The target is the enamine deaminase RidA from Pseudomonadota.

Target sequence: MHKTLQPEGWLAPRGYANGIEARGRQIYVGGQIGWNGQCKFESDDLVQQIFQALRNIHDVLAVAGAGPEHMVRMTWYLKDKKEYNARLKEIGAAYREVMGKNFPAMTAVQVADLVEDEAKVEIEVTAVIPD

Starting minibinder sequence: DEDNLDNDAKLDNDEGLNYSAENAVLIAELKQIRRQIAASKRQTRKVLAAVPESDEKMQDELYDRLAALHKSAAQVKAAIQRLKQ

Here is the predicted structure of the unmutated complex.
């Protein structure tokens, strides 16, 4: 599958990879916010929006015949890192349900705002199906 | 429970769609499987909520079950979509 990149002597990452090397068919998933397939927000709760955004990513990957095991990169754009950090256990549970034990190279950052007023998170993914 | 994964009333509104009688039967069977998967996910979450946090092995096993059920639900959803085309 993909090759996990971990410098010798570095502490093992928890819930992410430091790097992924991959070759194959490239899949670029646009940033997903916590609305459903009809662009409707069903919750104003951060964890519920994360859960929906992750399900949207899973659905988009499936159109290409890909799954969470093909993800190589995942970037989280957050409105409120304090709430994110306070709810890591709930967020981890949502992640495990949708993505299983598939942890790509990750970035999570707080941004000044997101384009959709109701959005609390945006998540974008790159995946590769091996040759 | 989770009603944001499937709204059977909304998804069952096939107004304007025309697919074969054979596909209609398969779609109905797949929709029943989808409902069974959703029920299994709800039950798994209920069991998980009763597992002590210190029981990390059982917690991990139940999360793995949820991930497997989620993958199955996504496959069923994709199959339904293909049959409607």
């Amino acid at each position: 599958m993909h090759k996990t990149l971990q410098p010798e002597g570095w502490l093992a990452p928890r819930g992410y990879a430091n790097g992924i090397e991959a070759r194959g068919r490239q899949i670029y998933v646009g940033g997903q916010i916590g609305w459903n397939g009809q662009c409707k927000f069903e919750s104003d709760d951060l964890v519920q929006q994360i859960f929906q955004a992750l399900r949207n990513i899973h659905d988009v990957l499936a159109v290409a015949g890909a799954g969470p095991e093909h993800m190589v990169r995942m970037t989280w754009y957050l409105k409120d890192k304090k709430e994110y950090n306070a709810r890591l256990k709930e967020i981890g549970a949502a992640y495990r349900e949708v993505m299983g034990k598939n942890f790509p190279a990750m970035t999570a950052v707080q941004v000044a705002d997101l384009v959709e007023d109701e959005a609390k998170v945006e998540i974008e993914v790159t995946a590769v199906i091996p040759d | 429970d989770e009603d944001n994964l499937d709204n059977d009333a909304k998804l069952d509104n096939d107004e304007g769609l025309n697919y074969s009688a054979e596909n209609a039967v398969l779609i109905a069977e797949l929709k029943q499987i989808r409902r069974q998967i959703a029920a299994s996910k709800r039950q798994t979450r209920k069991v998980l909520a009763a597992v002590p946090e210190s029981d990390e092995k059982m917690q991990d096993e139940l999360y793995d079950r949820l991930a497997a059920l989620h993958k199955s639900a996504a496959q069923v959803k994709a199959a339904i979509q293909r049959l409607k085309q």

Every structure and every verdict on binding here comes from computation, not measurement.

## Position 2

What happens when the binder's Glu2, in helix 1, mutates to Leu? The variant is a better predicted binder and becomes the current lead. Glu2 has no lasting partner, whereas Leu2 rests against the target's Phe51. An aromatic ring probably suits a hydrophobic neighbour better than a charged one.

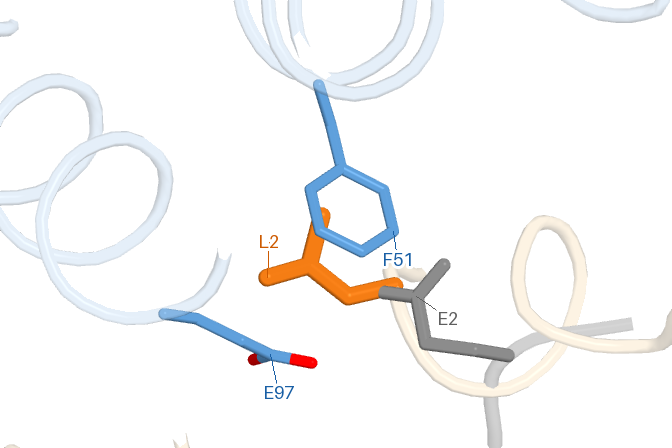
Glu2 to Leu near the target's Phe51 and Glu97, with the old binder overlaid on the new pose, the old side chain gray, the new one orange and target residues blue. Only one of the repeated predictions is pictured each time, with dashes for its possible hydrogen bonds; the discussion ignores those that don't recur across predictions.

## Position 66

How does the lead respond to Leu66 to Asn, in helix 3? This mutation is expected to reduce affinity and is dropped. Both side chains lie against the target's Glu97, but leucine may cover its nonpolar stem better than an amide can. A new contact between the binder's Leu2 and the target's Ala94 does not compensate.

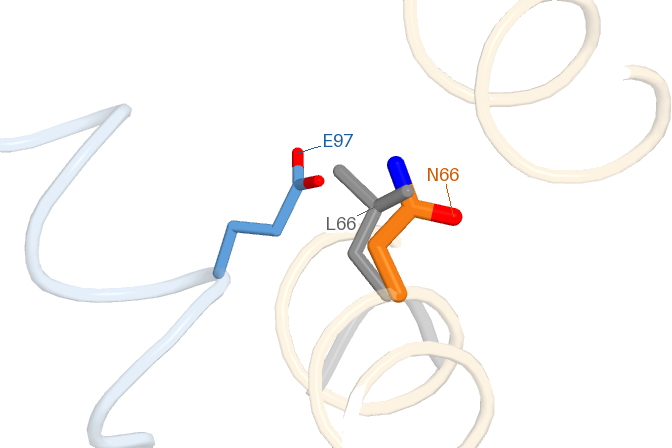
Leu66 to Asn beside the target's Glu97.

## Positions 1, 6 and 60

What if the binder takes Asp1 to His, Asp6 to Gln and Asp60 to Gln together? The variant scores far below the current lead, and cannot be placed reliably on the target.

In the lead, Asp1 grazes the target's Gln48, Asp6 sits near its like-charged Glu97, and Asp60, in helix 3, forms salt bridges with its Arg96 and Lys101. Losing those bridges is a plausible cause, though no variant tests it alone.

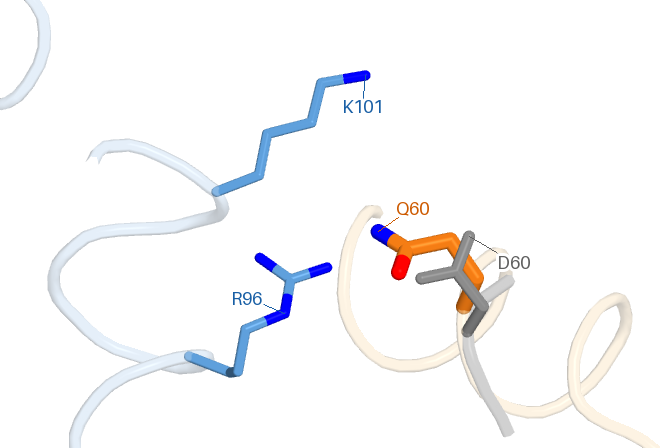
Asp60 to Gln with the target's Arg96 and Lys101.

## Position 67

Does Ala67 to Ser, in the binder's helix 3, make a difference? Predicted binding is about the same, so alanine stays. Either residue only brushes the target's Arg96, Glu97 and Gly100, and the added hydroxyl finds no hydrogen bond across the interface.

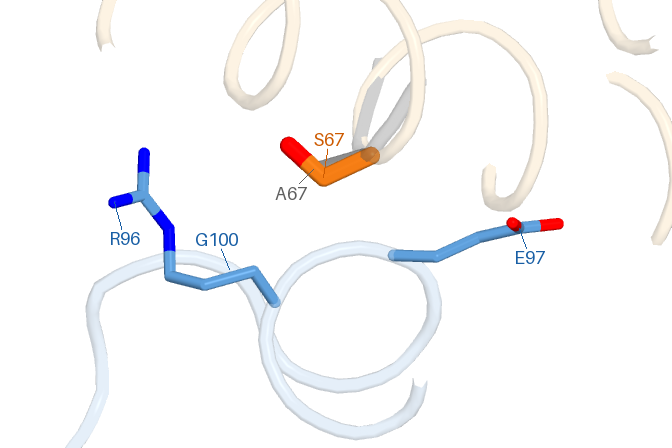
Ala67 to Ser near the target's Arg96, Glu97 and Gly100.

## Position 41

What comes of reversing a charge in the binder's helix 2, with Lys41 to Glu? The variant is predicted to bind more weakly than the current lead. Lys41 lies along the target's Glu97 and forms a salt bridge with it, while Glu41 pairs with the target's Arg55 instead.

Other binder residues gain contact with that glutamate, but Asp64 loses its bridge to the target's Lys101, and the binder's His70 leaves the target's His58. The new charge pair may not repay these losses.

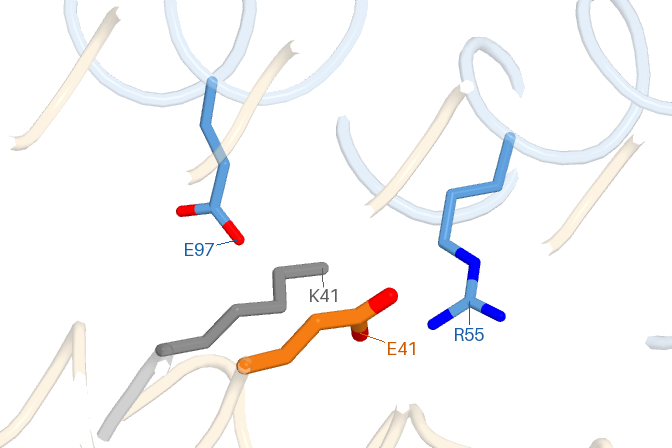
Lys41 to Glu with the target's Arg55 and Glu97.

## Position 64

How does Asp64 to Gln, an amide for an acid in the binder's helix 3, fare? It is a far poorer predicted binder than the current lead. Asp64 bridges to the target's Arg96 and Lys101, and neutral Gln64 holds neither. The binder's Lys41 also lets go of the target's Glu97, which suggests that the acid helps seat more than its own patch.

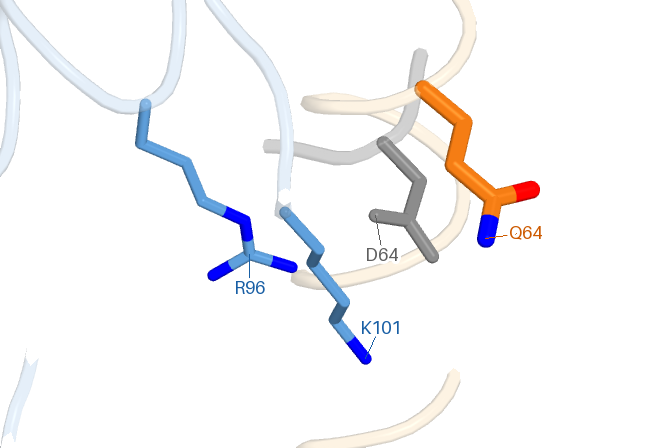
Asp64 to Gln facing the target's Arg96 and Lys101.

## Position 41 again

What about Lys41 to Arg, which keeps the binder's positive charge? This variant is inferior by the score, and the lead is unchanged. Arg41 retains the salt bridge to the target's Glu97 but loses lysine's close packing against it. Charge alone seems insufficient here, and the broad guanidinium group may fit less well.

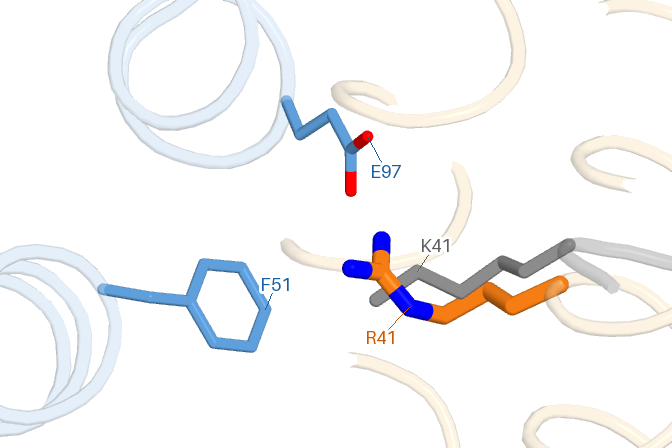
Lys41 to Arg near the target's Phe51 and Glu97.

## Positions 1, 2 and 5

What follows from Asp1 to Ser, Leu2 to Glu and Leu5 to Ala at the binder's N-terminus? Together they are expected to reduce affinity, and none is kept. In the lead, both leucines touch the target's Phe51, and Leu5 also meets its Gln48 and makes a backbone hydrogen bond to its Arg55.

In the variant, the pose shifts and none of the mutated positions holds a stable contact. Undoing the earlier gain at position 2 probably contributes.

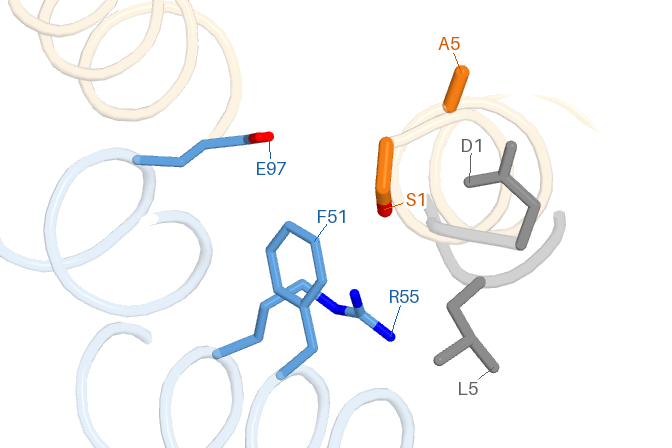
Leu5 to Ala and Asp1 to Ser near the target's Phe51, Arg55 and Glu97, with the old binder overlaid on the new pose.

## Position 66 again

How does an aromatic ring do in the binder's helix 3, through Leu66 to Tyr? The variant is predicted to bind far more weakly than the current lead. Leu66 sits against the target's Glu97, but with tyrosine no trustworthy complex emerges. Since asparagine also scores lower, the site seems to favor a nonpolar side chain of moderate size.

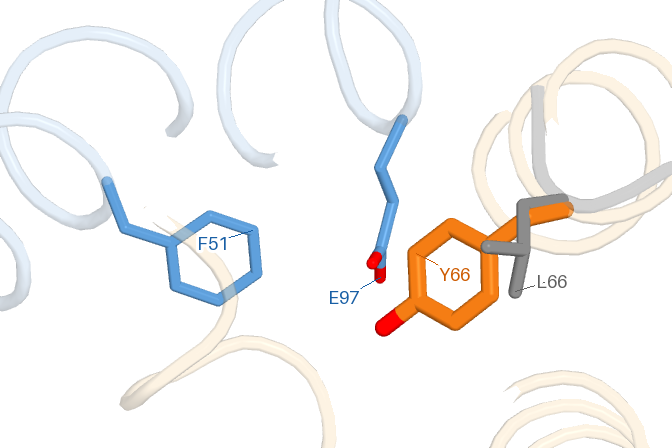
Leu66 to Tyr near the target's Phe51 and Glu97, with the variant overlaid on the earlier pose.

## Positions 10, 45 and 67

What is the joint effect of Lys10 to Asn, Arg45 to Ile and Ala67 to Asn in the binder? The variant falls far below the current lead by the score, and its binding mode is uncertain. In the lead, the loop residue Lys10 has no regular partner, Arg45 bridges from helix 2 to the target's Glu97, and Ala67 skims the same region. A lost bridge or crowding at position 67 could be responsible, but the effects cannot be separated.

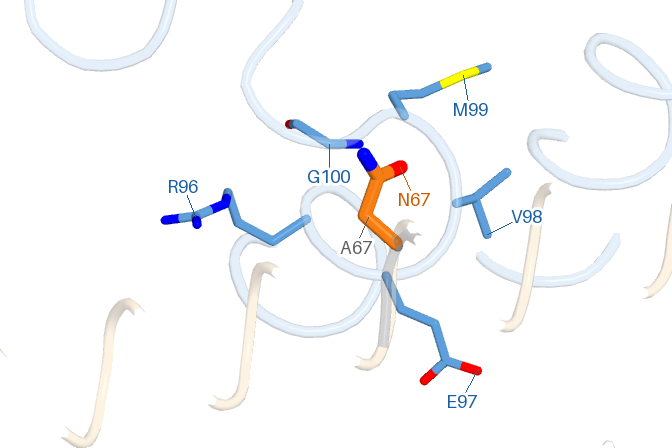
Ala67 to Asn beside the target's Arg96, Glu97, Val98, Met99 and Gly100, with the variant overlaid on the earlier pose.

## Position 2 again

Does Leu2 to Tyr, in the binder's helix 1, change the picture? It scores about level with the current lead, which keeps leucine. Tyr2 trades contact with the target's Phe51 for a hydrogen bond to its Glu97, apparently an even exchange.

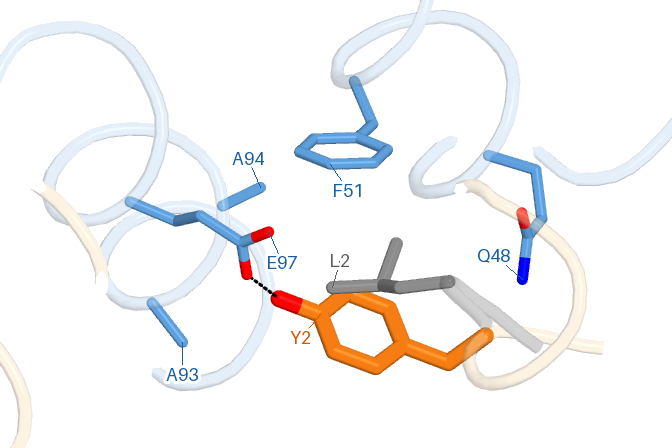
Leu2 to Tyr among the target's Gln48, Phe51, Ala93, Ala94 and Glu97.

## Position 64 again

Where does Asp64 to His leave the binder? It is a poorer predicted binder, so aspartate remains. Like glutamine, the mostly neutral histidine gives up the salt bridges to the target's Arg96 and Lys101. Both results point to a need for negative charge opposite this basic pair.

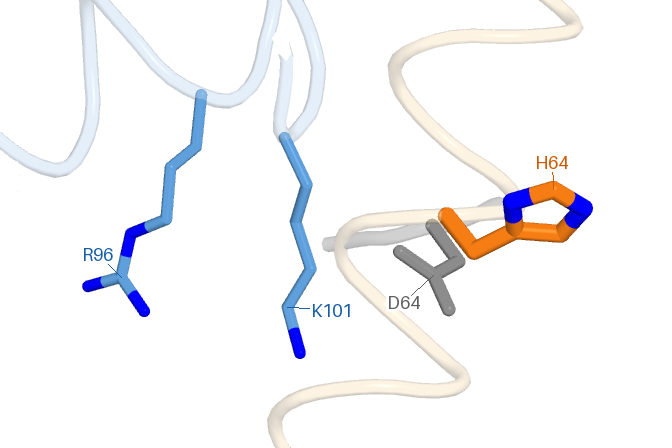
Asp64 to His facing the target's Arg96 and Lys101.

## Position 71

What does Lys71 to Arg do in the binder's helix 3? Expected affinity is essentially unchanged, and the mutation is not adopted. Lys71 has no persistent contact, while Arg71 reaches the target's Glu69. Such a salt bridge may gain little because both charges are already well served by water.

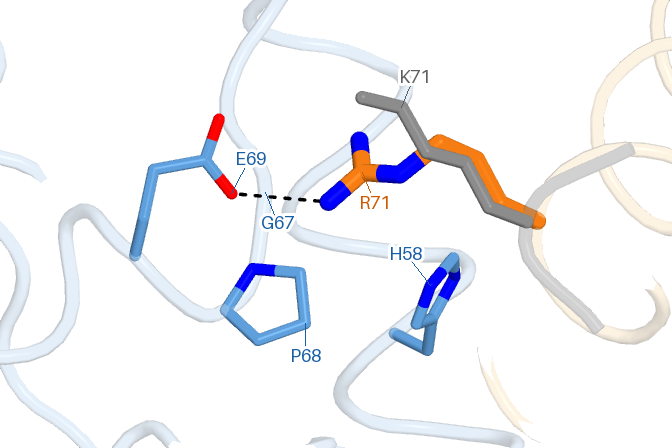
Lys71 to Arg near the target's His58, Gly67, Pro68 and Glu69.

## Positions 70, 73 and 74

What if the binder's helix 3 takes His70 to Ser, Ala73 to Arg and Ala74 to Ser? The variant is predicted to bind more tightly and becomes the current lead.

His70 leans on the target's Arg55, His58 and Val98. The smaller Ser70 keeps the Val98 contact and hydrogen-bonds to the backbone of the target's Glu97. Where Ala73 has no partner, Arg73 bridges to the target's Asp59 and lies against its Arg55, despite their like charges. Ala74 scarcely reaches the target's His58, whereas Ser74 settles against it and hydrogen-bonds to the neighbouring Asp59.

The binder's Lys71 also gains a bridge to the target's Glu69. This polar network probably explains the improvement, but the credit belongs to the mutations as a set.

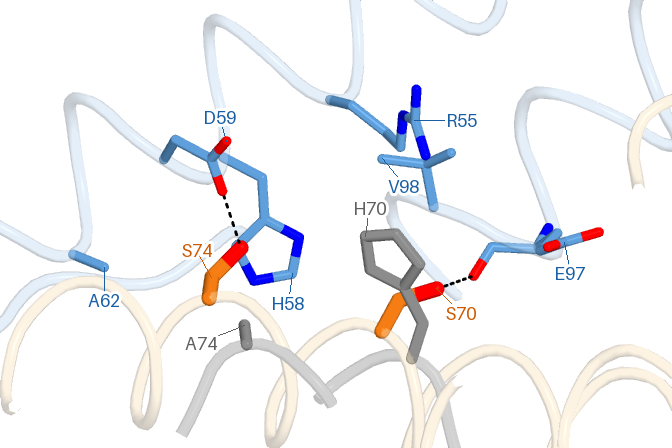
His70 to Ser and Ala74 to Ser with the target's Arg55, His58, Asp59, Ala62, Glu97 and Val98.

## Leucine at position 41

How does this lead respond to Lys41 to Leu, in helix 2? The mutation is expected to enhance affinity and is carried into the current lead. Lysine's packing and salt bridge with the target's Glu97 disappear, and Leu41 makes only glancing contact with the target's Arg55 and Glu97.

The contacts do not explain the gain. Perhaps a neutral residue suits a neighbourhood holding both charges, though glutamate and arginine are tested only on the previous lead.

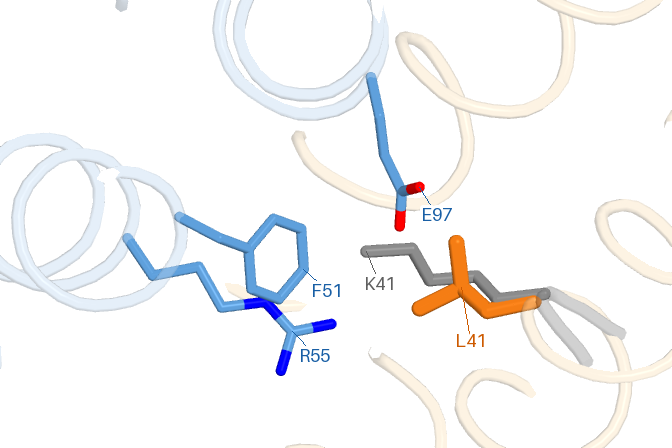
Lys41 to Leu near the target's Phe51, Arg55 and Glu97.

## Positions 2, 4 and 5

What results from Leu2 to Phe, Asn4 to Ser and Leu5 to Asn in the binder's helix 1? The variant is a comparable predicted binder, and the lead stands. Phe2 extends leucine's contact with the target's Phe51 to its Val47, Gln48 and Ala94. Ser4, like Asn4, only grazes the target's Glu42. Asn5 loses the target's Gln48 but keeps its Phe51 and the backbone hydrogen bond to its Arg55. Gains and losses may cancel.

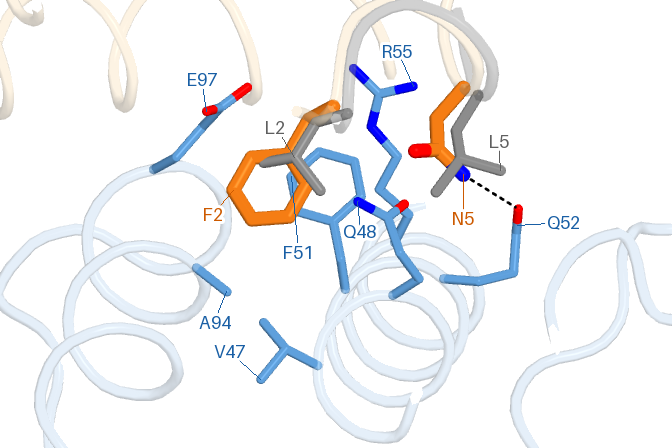
Leu5 to Asn and Leu2 to Phe among the target's Val47, Gln48, Phe51, Gln52, Arg55, Ala94 and Glu97.

## Position 5

What does the binder's Leu5 to Ala do on its own? Predicted affinity hardly moves, and leucine is retained. Ala5 gives up the target's Gln48, yet still touches its Phe51 and keeps the backbone hydrogen bond to its Arg55. This hints that the earlier N-terminal loss owes more to Leu2 to Glu, although the lead differs between the two tests.

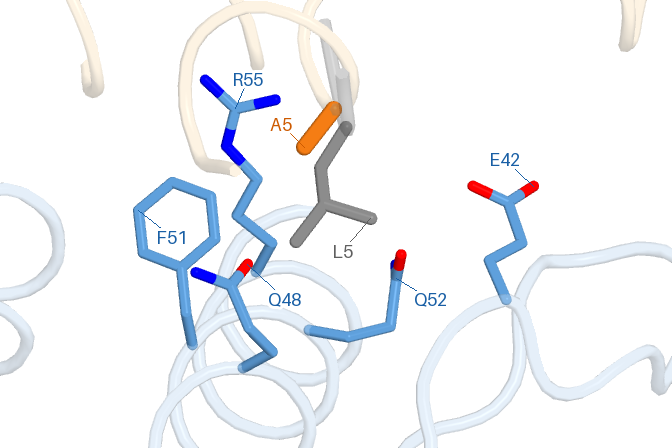
Leu5 to Ala near the target's Glu42, Gln48, Phe51, Gln52 and Arg55.

## Position 11

How does Leu11 to Asp, in a binder loop, turn out? It roughly ties with the current lead by the score and is not taken up. Leu11 rests on the target's Asn36 and Gln38, while Asp11 just skims its Gly37 and Gln38. Packing between these loops appears to contribute little.

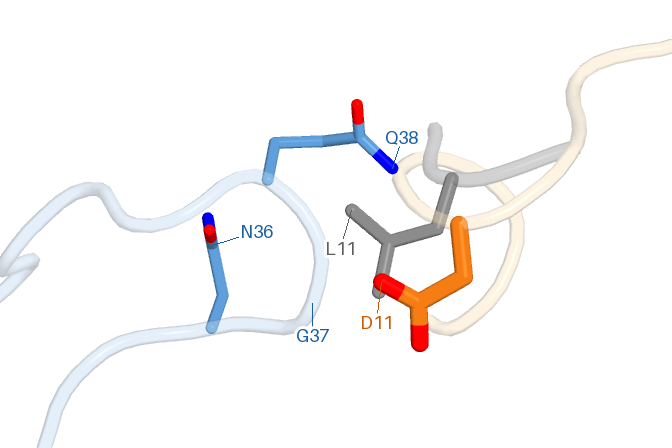
Leu11 to Asp beside the target's Asn36, Gly37 and Gln38.

## What the predictions favor

The best design overall carries Glu2 to Leu, Lys41 to Leu, His70 to Ser, Ala73 to Arg and Ala74 to Ser. It is a far better predicted binder than the start, with a confidently modelled interface.

Final sequence: DLDNLDNDAKLDNDEGLNYSAENAVLIAELKQIRRQIAASLRQTRKVLAAVPESDEKMQDELYDRLAALSKSRSQVKAAIQRLKQ

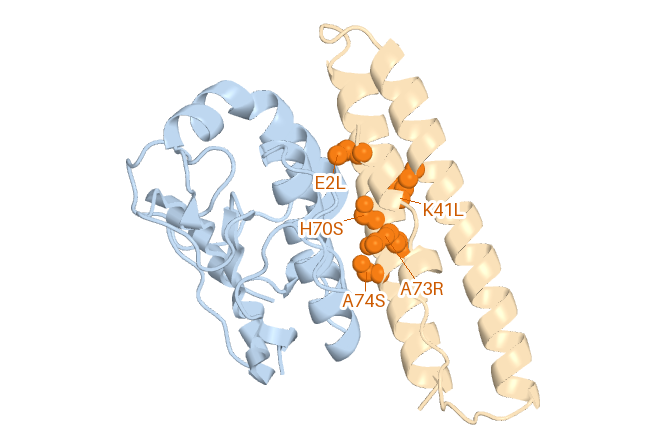
The whole final complex, with the target pale blue, the binder pale orange and the side chains that differ from the start as orange spheres.

The binder's helix 3 carries most of the interface. The predictions favor acids opposite the target's Arg96 and Lys101, clearly at binder position 64 and probably at 60. Near the target's Glu97, they favor leucine at binder position 66 and accept a small residue at 67. The binder's Ser70, Arg73 and Ser74 are favored as a group, offering hydrogen bonds and a salt bridge to the target's Glu97 backbone and Asp59.

Elsewhere in the binder, position 2 does best with leucine or an aromatic residue near the target's Phe51, and position 41 with leucine, at least alongside the revised helix 3. Arg45 may be worth keeping for its salt bridge, while positions 5, 11 and 71 tolerate the changes tried.

The predictions argue against neutralizing the binder's Asp64, placing asparagine or tyrosine at 66, returning glutamate to 2, or putting glutamate or arginine at 41. An extra salt bridge does not by itself promise tighter predicted binding to this target.